Interviewer: The site on this SpoIIAA-like protein from Thermosporothrix mixes greasy side chains with lysines and arginines. How does a binder cover the former while accommodating the charges?

The target is: MYSFNEEQWPIVSIHNDGETTLADMEEHIAFWERCLARQEPFGVLLTQNGEAQQSSKEVRALSNQWRLANKPRIAQYCAGMAMVTTSSKMLALYKPIAAMIARKSMGCPGQIFTSKEQARSWLMQHIERLTFLYTTRD

The starting minibinder, 92 residues long, is: MEEVIILLELIFEELGIDDEDREIWITAARAFYYEIMRERERRREREREREDDDVDEEMIEIIREFMAHMEPFYGPDLVDKVFERFERVVRR

Folding the sequences together gives this model.
């Protein structure tokens, strides 16, 4: 199940809690489409309950297919993805690969943090960098 | 752990996985195997359990969990291929 919050644009929040159904993944994709449709830089703050998402192979394949098809759009507007976790296991598992996975899978910077404050600061830095590069001055 | 890494590297070479993906997979595998083995050792000490006699089955279970960890990034088809080859070699 996903929860979404875009009230603090340009930082949007995605929270995963428990089992992810096909309908949940479709809502997740629709949220991404809405963010990308704004056609301006944004950053994503990710949180989740527990250590692993629970979803069928069909749900995971849908997610993977969408991400691969939309990687250029994501790279154009998503300035970064920051995961926040209090789990020492999650930190240890993801910290060595977070940047590599984000670049490979989403086309953008990625990082894992133990503090939402640190994550938001990191995201704003990257949003500002991307905004500078993308700004059309006339 | 080095035996697992060497086997995974050989499997990735056979499957033609590019260098960038191989670096991601191997980096992830080292972190995952270390953390899971550390978790299992602490549990055995805390609970006073005897050491597991079937090292190959433990290794296979850890790598099965690792495959689930990597599947969101690489999809089920690649993950299944890697695991099948790993299991076949270890159970030989």
């Amino acid at each position: 199940m996903y929860s979404f919050n875009e009230e603090q644009w340009p930082i949007v929040s995605i929270h995963n809690d428990g089992e992810t159904t096909l309908a949940d993944m479709e809502e997740h994709i629709a949220f991404w489409e809405r963010c990308l449709a704004r056609q301006e830089p944004f950053g994503v703050l990710l949180t989740q309950n527990g250590e692993a998402q629970q979803s069928s192979k069909e749900v995971r394949a849908l997610s993977n297919q969408w991400r691969l098809a939309n990687k250029p759009r994501i790279a154009q507007y998503c300035a970064g993805m920051a995961m926040v976790t209090t789990s020492s296991k999650m930190l240890a598992l993801y910290k060595p690969i977070a940047a590599m996975i984000a670049r490979k899978s989403m086309g953008c910077p990625g990082q894992i943090f133990t503090s939402k404050e640190q994550a938001r600061s990191w995201l704003m830095q990257h949003i500002e960098r991307l905004t500078f590069l993308y700004t059309t001055r006339d | 752990m080095e035996e697992v890494i060497i086997l995974l590297e050989l499997i990735f070479e056979e499957l033609g996985i590019d260098d960038e993906d191989r670096e991601i997979w191997i980096t992830a595998a080292r972190a995952f195997y270390y953390e899971i083995m550390r978790e299992r050792e602490r549990r055995r000490e805390r609970e006073r359990e005897r050491e597991d006699d079937d090292v190959d089955e433990e290794m296979i279970e850890i790598i099965r969990e690792f495959m689930a960890h990597m599947e969101p990034f690489y999809g089920p088809d690649l993950v299944d291929k890697v695991f099948e080859r790993f299991e076949r070699v270890v159970r030989r």

Designer: It lays its second and third helices across target L93, Y94, I97, M100 and I101, with acidic residues reaching the surrounding positive charges. Every structure and outcome here is computed, with no affinity measured. Swaps are always in the binder, and each mutant is compared with the running best.

Interviewer: Is H69I expected to increase affinity?

Designer: No, a decrease is expected. H69, in the third helix, packs against target Y94 and hydrogen-bonds to it. Isoleucine cannot make that bond, which may be why no reliable pose emerges.

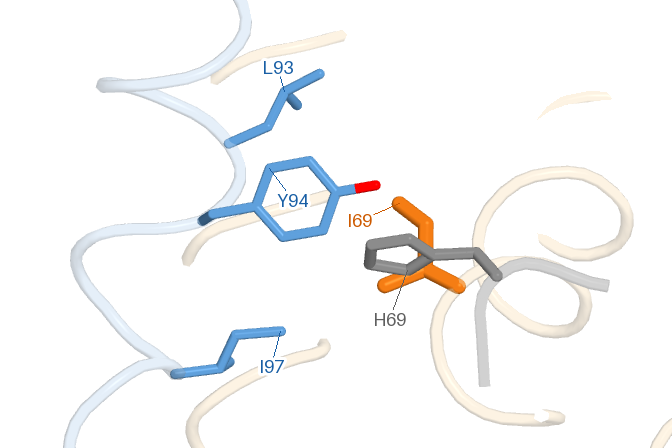
H69I near target L93, Y94 and I97, with the old side chain gray, the new one orange and target residues blue. Each close-up shows one of several predicted models, with close polar atoms joined by dashes; the description keeps to bonds found in a majority of the models.

Interviewer: Would F32Y be worth keeping?

Designer: Not especially; predicted binding barely changes. Either ring rests on target L93 from the second helix. Hydrogen bonds to target S88 appear elsewhere while a salt bridge to target R103 goes, perhaps an even trade.

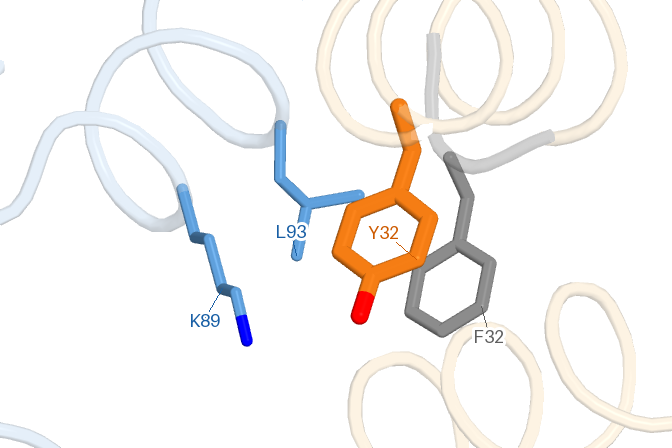
F32Y beside target K89 and L93.

Interviewer: Is A28S likely to hurt the interaction?

Designer: Yes, it likely does. A28, in the second helix, sits against target I97, and the mutant has no convincing placement. In this arrangement, a hydroxyl may lack a partner.

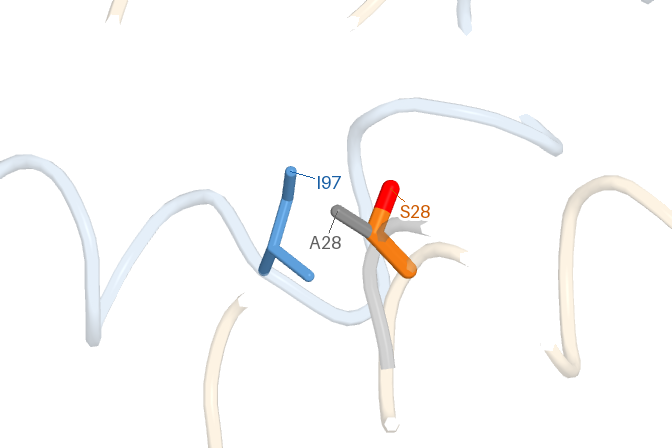
A28S beside target I97.

Interviewer: Which way does affinity move with E35K?

Designer: Downward, in the prediction. E35, further along that helix, lies against target A92 and L93. Lysine reverses the charge near target K89, so repulsion could explain why the pose becomes uncertain.

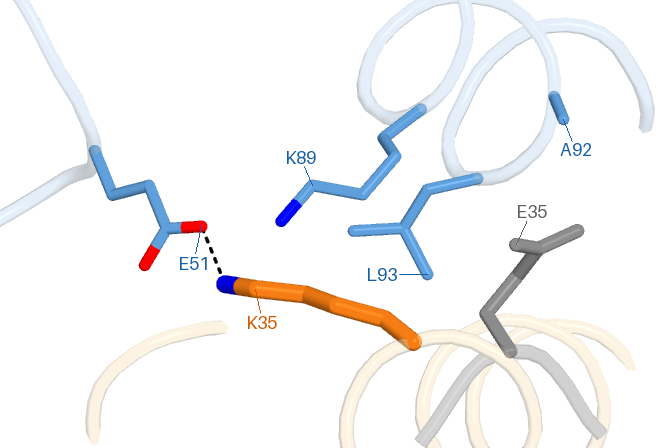
E35K with target E51, K89, A92 and L93.

Interviewer: Should we expect higher affinity from W25L/A28S?

Designer: Yes, an increase is expected, and this becomes the running best. The pose shifts. W25 had no steady contact, but L25 packs on target M100, while S28 meets target P96 and hydrogen-bonds to the backbone of target L93. Salt bridges from binder D18 and E20 are lost. Since A28S alone scores worse, the smaller leucine may let serine reach its partner, though W25L is never tested alone.

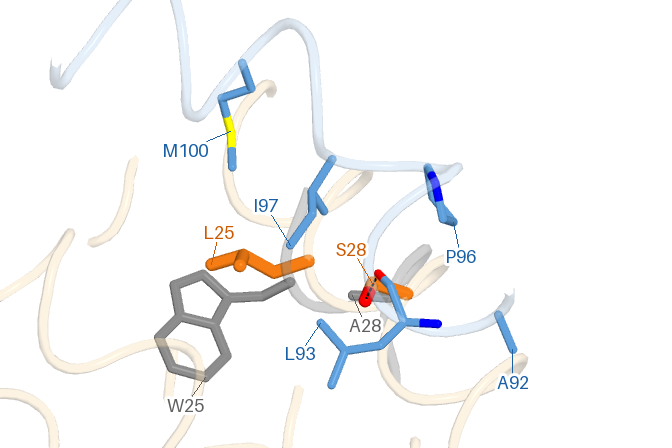
W25L/A28S near target L93, P96, I97 and M100, with the old binder laid onto the new pose.

Interviewer: Is F73E worth adopting?

Designer: No, predicted binding declines sharply. F73, in the third helix, covers target I101 and S105, and glutamate leaves no dependable pose. Burying a charge in place of that ring is probably costly.

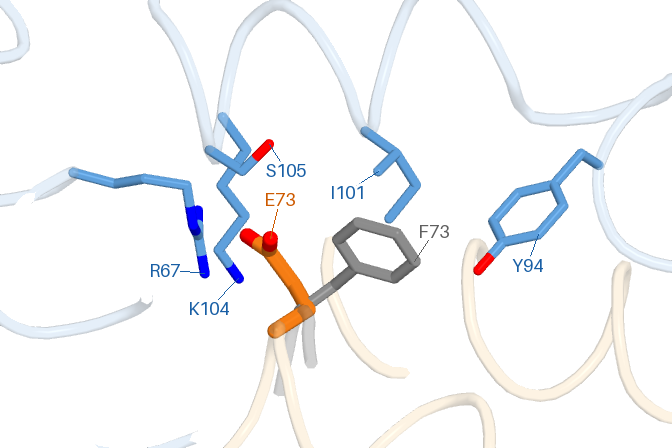
F73E with target Y94, I101, K104 and S105.

Interviewer: Would T27I harm the interaction?

Designer: No, it probably stays the same. Both side chains touch target P96 from the second helix, and the extra hydrocarbon finds no new partner. T27 stays.

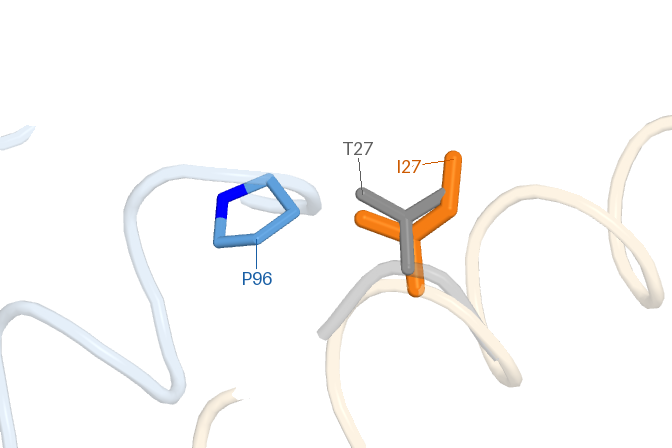
T27I beside target P96.

Interviewer: Where does E35D take affinity?

Designer: Far downward, as modelled. E35 now hydrogen-bonds to target S88 and packs against it and A92. Aspartate keeps the charge but gives no trustworthy pose, suggesting that a shorter, polar side chain cannot supply the packing.

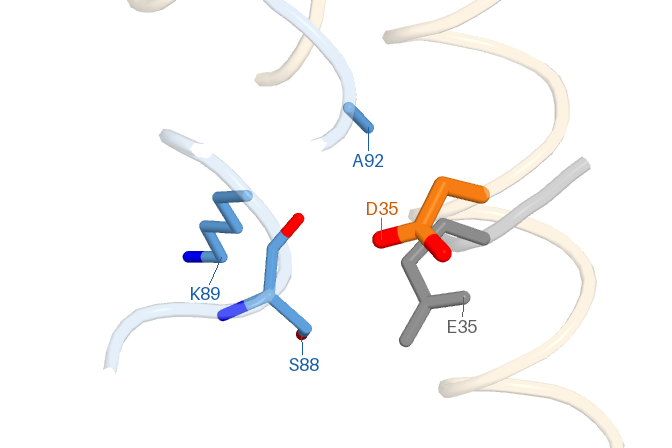
E35D with target S88, K89 and A92.

Interviewer: Is I24Q/F66Y/P72I expected to raise affinity?

Designer: No, a large decrease is expected, with no clear placement. Binder I24 packed on target I97 and M100, F66 on target L93, and P72's backbone hydrogen-bonded to target R67. Making two greasy contacts more polar could be responsible, but the three swaps cannot be separated.

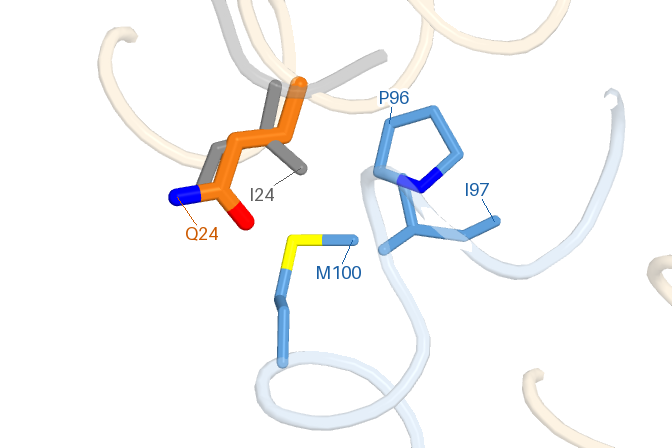
I24Q with target P96, I97 and M100.

Interviewer: Would S28T be worth having?

Designer: No, computed binding falls steeply. Threonine keeps the hydroxyl that serine offers the backbone of target L93, yet the pose becomes unreliable. Its extra methyl may not fit so close to target P96.

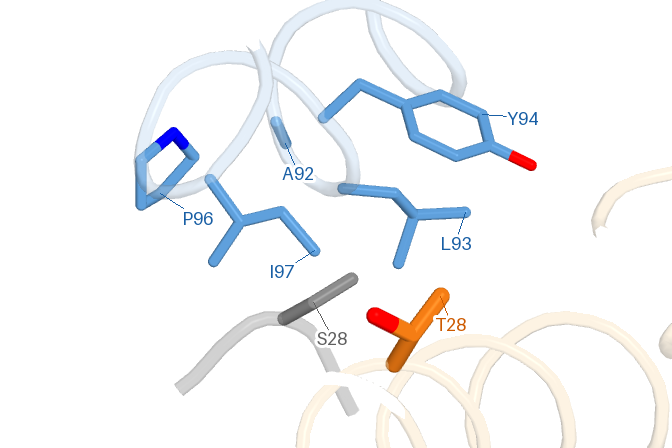
S28T with target L93, P96 and I97.

Interviewer: Is I36S likely to do damage?

Designer: No, it should help, and it joins the running best. I36, in the second helix, packed on target K89, which serine only grazes. Binder E39 now forms a salt bridge with that lysine, and binder M70 reaches target L93. Removing bulk may let the charges pair.

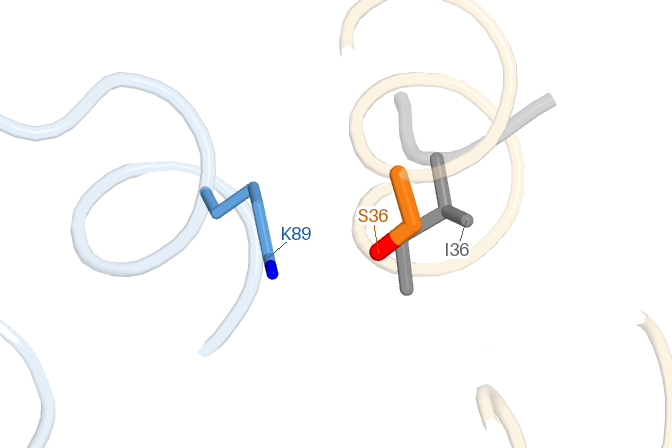
I36S beside target K89.

Interviewer: In which direction does E35K/P72V/Y74T move affinity?

Designer: Steeply downward, by prediction, with no credible pose. E35 engaged target S88, K89 and A92, whereas P72 only brushed target N64 and R67, and Y74 target M100. The charge reversal is a suspect, given its earlier result, but the other swaps may contribute.

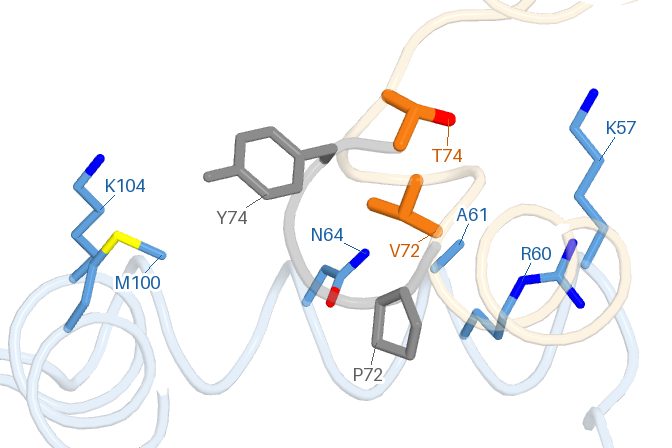
P72V and Y74T near target R60, N64, M100 and K104, with the mutant laid onto the earlier pose.

Interviewer: Is an affinity gain expected from G16A?

Designer: No, a large loss is expected. Neither residue makes steady target contact from this loop, though the hydrogen bond between binder H69 and target Y94 disappears. The contacts hardly explain so large a drop; the loop may need a backbone shape that favors glycine.

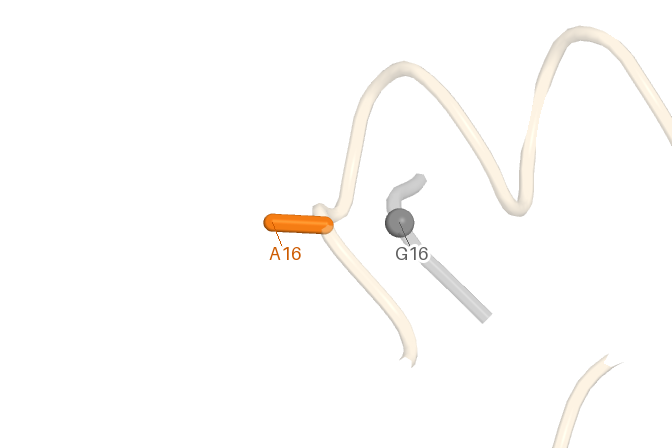
G16A, with no target residue close enough to draw.

Interviewer: Would F32Y be worth keeping in the present design?

Designer: No, predicted binding declines. Both rings pack on target K89 and L93, so the contacts don't reveal why a previously neutral swap now costs something.

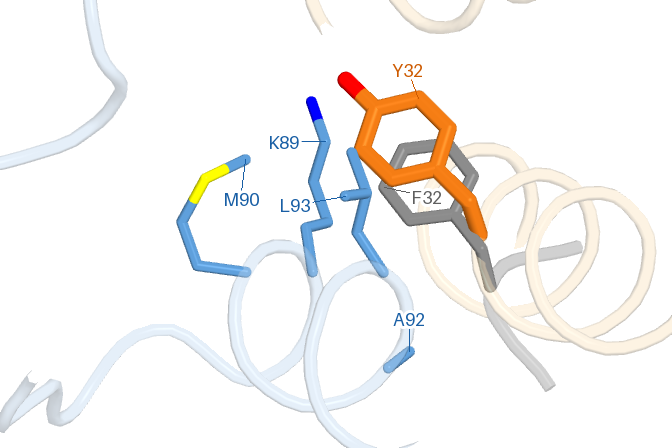
F32Y with target K89, M90, A92 and L93.

Interviewer: Is I24F likely to weaken the interaction?

Designer: Yes, it likely hurts badly. I24 fits against target I97 and M100 from the second helix, while phenylalanine yields no settled pose. The ring is suitably greasy but perhaps too bulky.

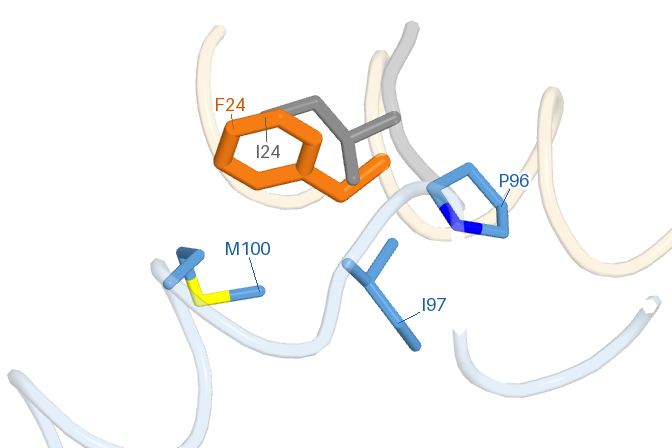
I24F with target P96, I97 and M100.

Interviewer: Which way does affinity go with I24L/F32Y/D56E?

Designer: Upward, in the model, and all three carry forward. L24 keeps target M100 but lets go of I97, Y32 retains the phenylalanine's partners, and position 56, in the third helix, has no steady contact either way. F32Y alone never helps, which hints at the other swaps or the combination, but none can be singled out.

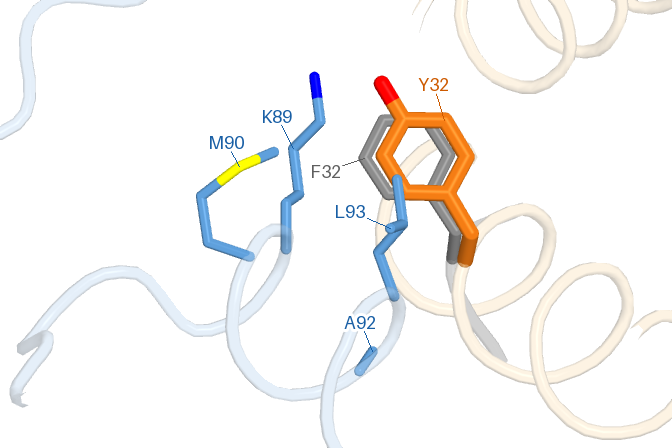
F32Y, from the triple mutant, with target K89, M90, A92 and L93.

Interviewer: Is D21E expected to increase affinity?

Designer: Yes, an increase is expected, making this the running best. Both acids, early in the second helix, pack on target M100 and form a salt bridge with target K104. Binder F73 gains target Y94, and binder Y74 gains target K104. The longer side chain may preserve the charge pair while letting the third helix settle.

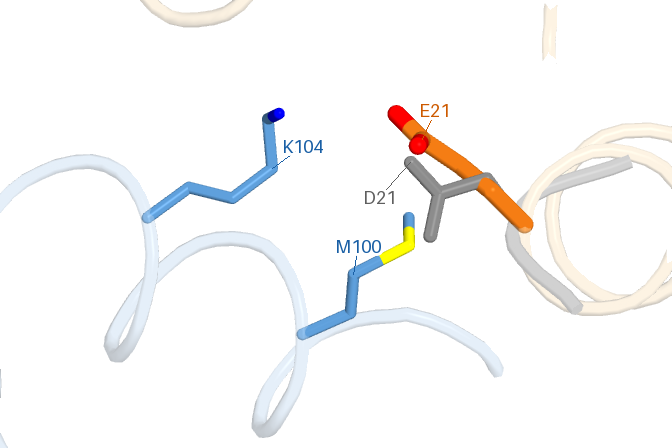
D21E with target M100 and K104.

Interviewer: Would E35V be worth adopting?

Designer: Not especially; predicted binding hardly moves, so E35 stays. Valine loses the hydrogen bond to target S88 but still packs on it, K89 and A92. Evidently a negative charge is dispensable here if the packing survives.

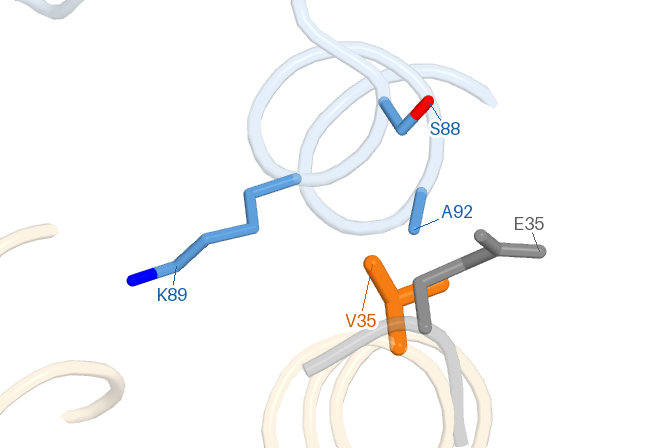
E35V with target S88, K89 and A92.

Interviewer: Which design comes out best overall?

Designer: The one carrying D21E/I24L/W25L/A28S/F32Y/I36S/D56E. It has a confidently modelled interface and is predicted to bind far better than the start.

Its sequence is: MEEVIILLELIFEELGIDDEERELLITSARAYYYESMRERERRREREREREDDDVEEEMIEIIREFMAHMEPFYGPDLVDKVFERFERVVRR

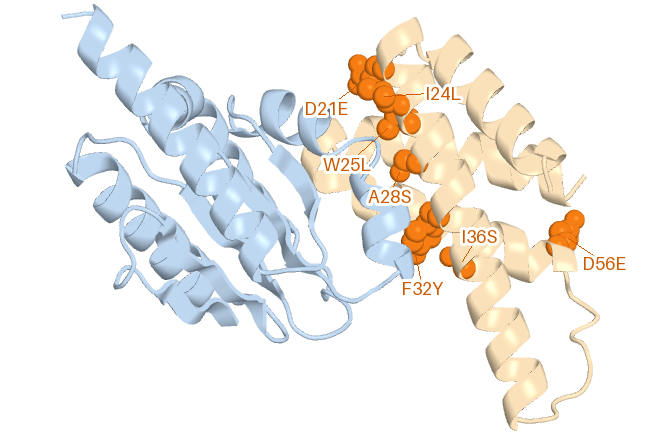
The final complex, with the target pale blue, the binder pale orange and side chains that differ from the start as orange spheres.

Interviewer: What does this target want from a binder?

Designer: The predictions favor a close-fitting, greasy center. Binder L24 and L25 cover target M100; Y32, F66, H69 and M70 gather around target L93; and F73 covers target Y94 and I101. Serine at 28, alongside L25, reaches the target backbone.

Around that center, they favor glutamates at binder 21, 39 and 71, paired with target K104, K89 and R60, and a small residue at 36. Glutamate or valine suits 35, and threonine or isoleucine suits 27.

They argue against an aromatic ring at binder 24, threonine at 28, lysine or aspartate at 35, isoleucine at 69, an acid at 73, and alanine in place of the loop glycine at 16.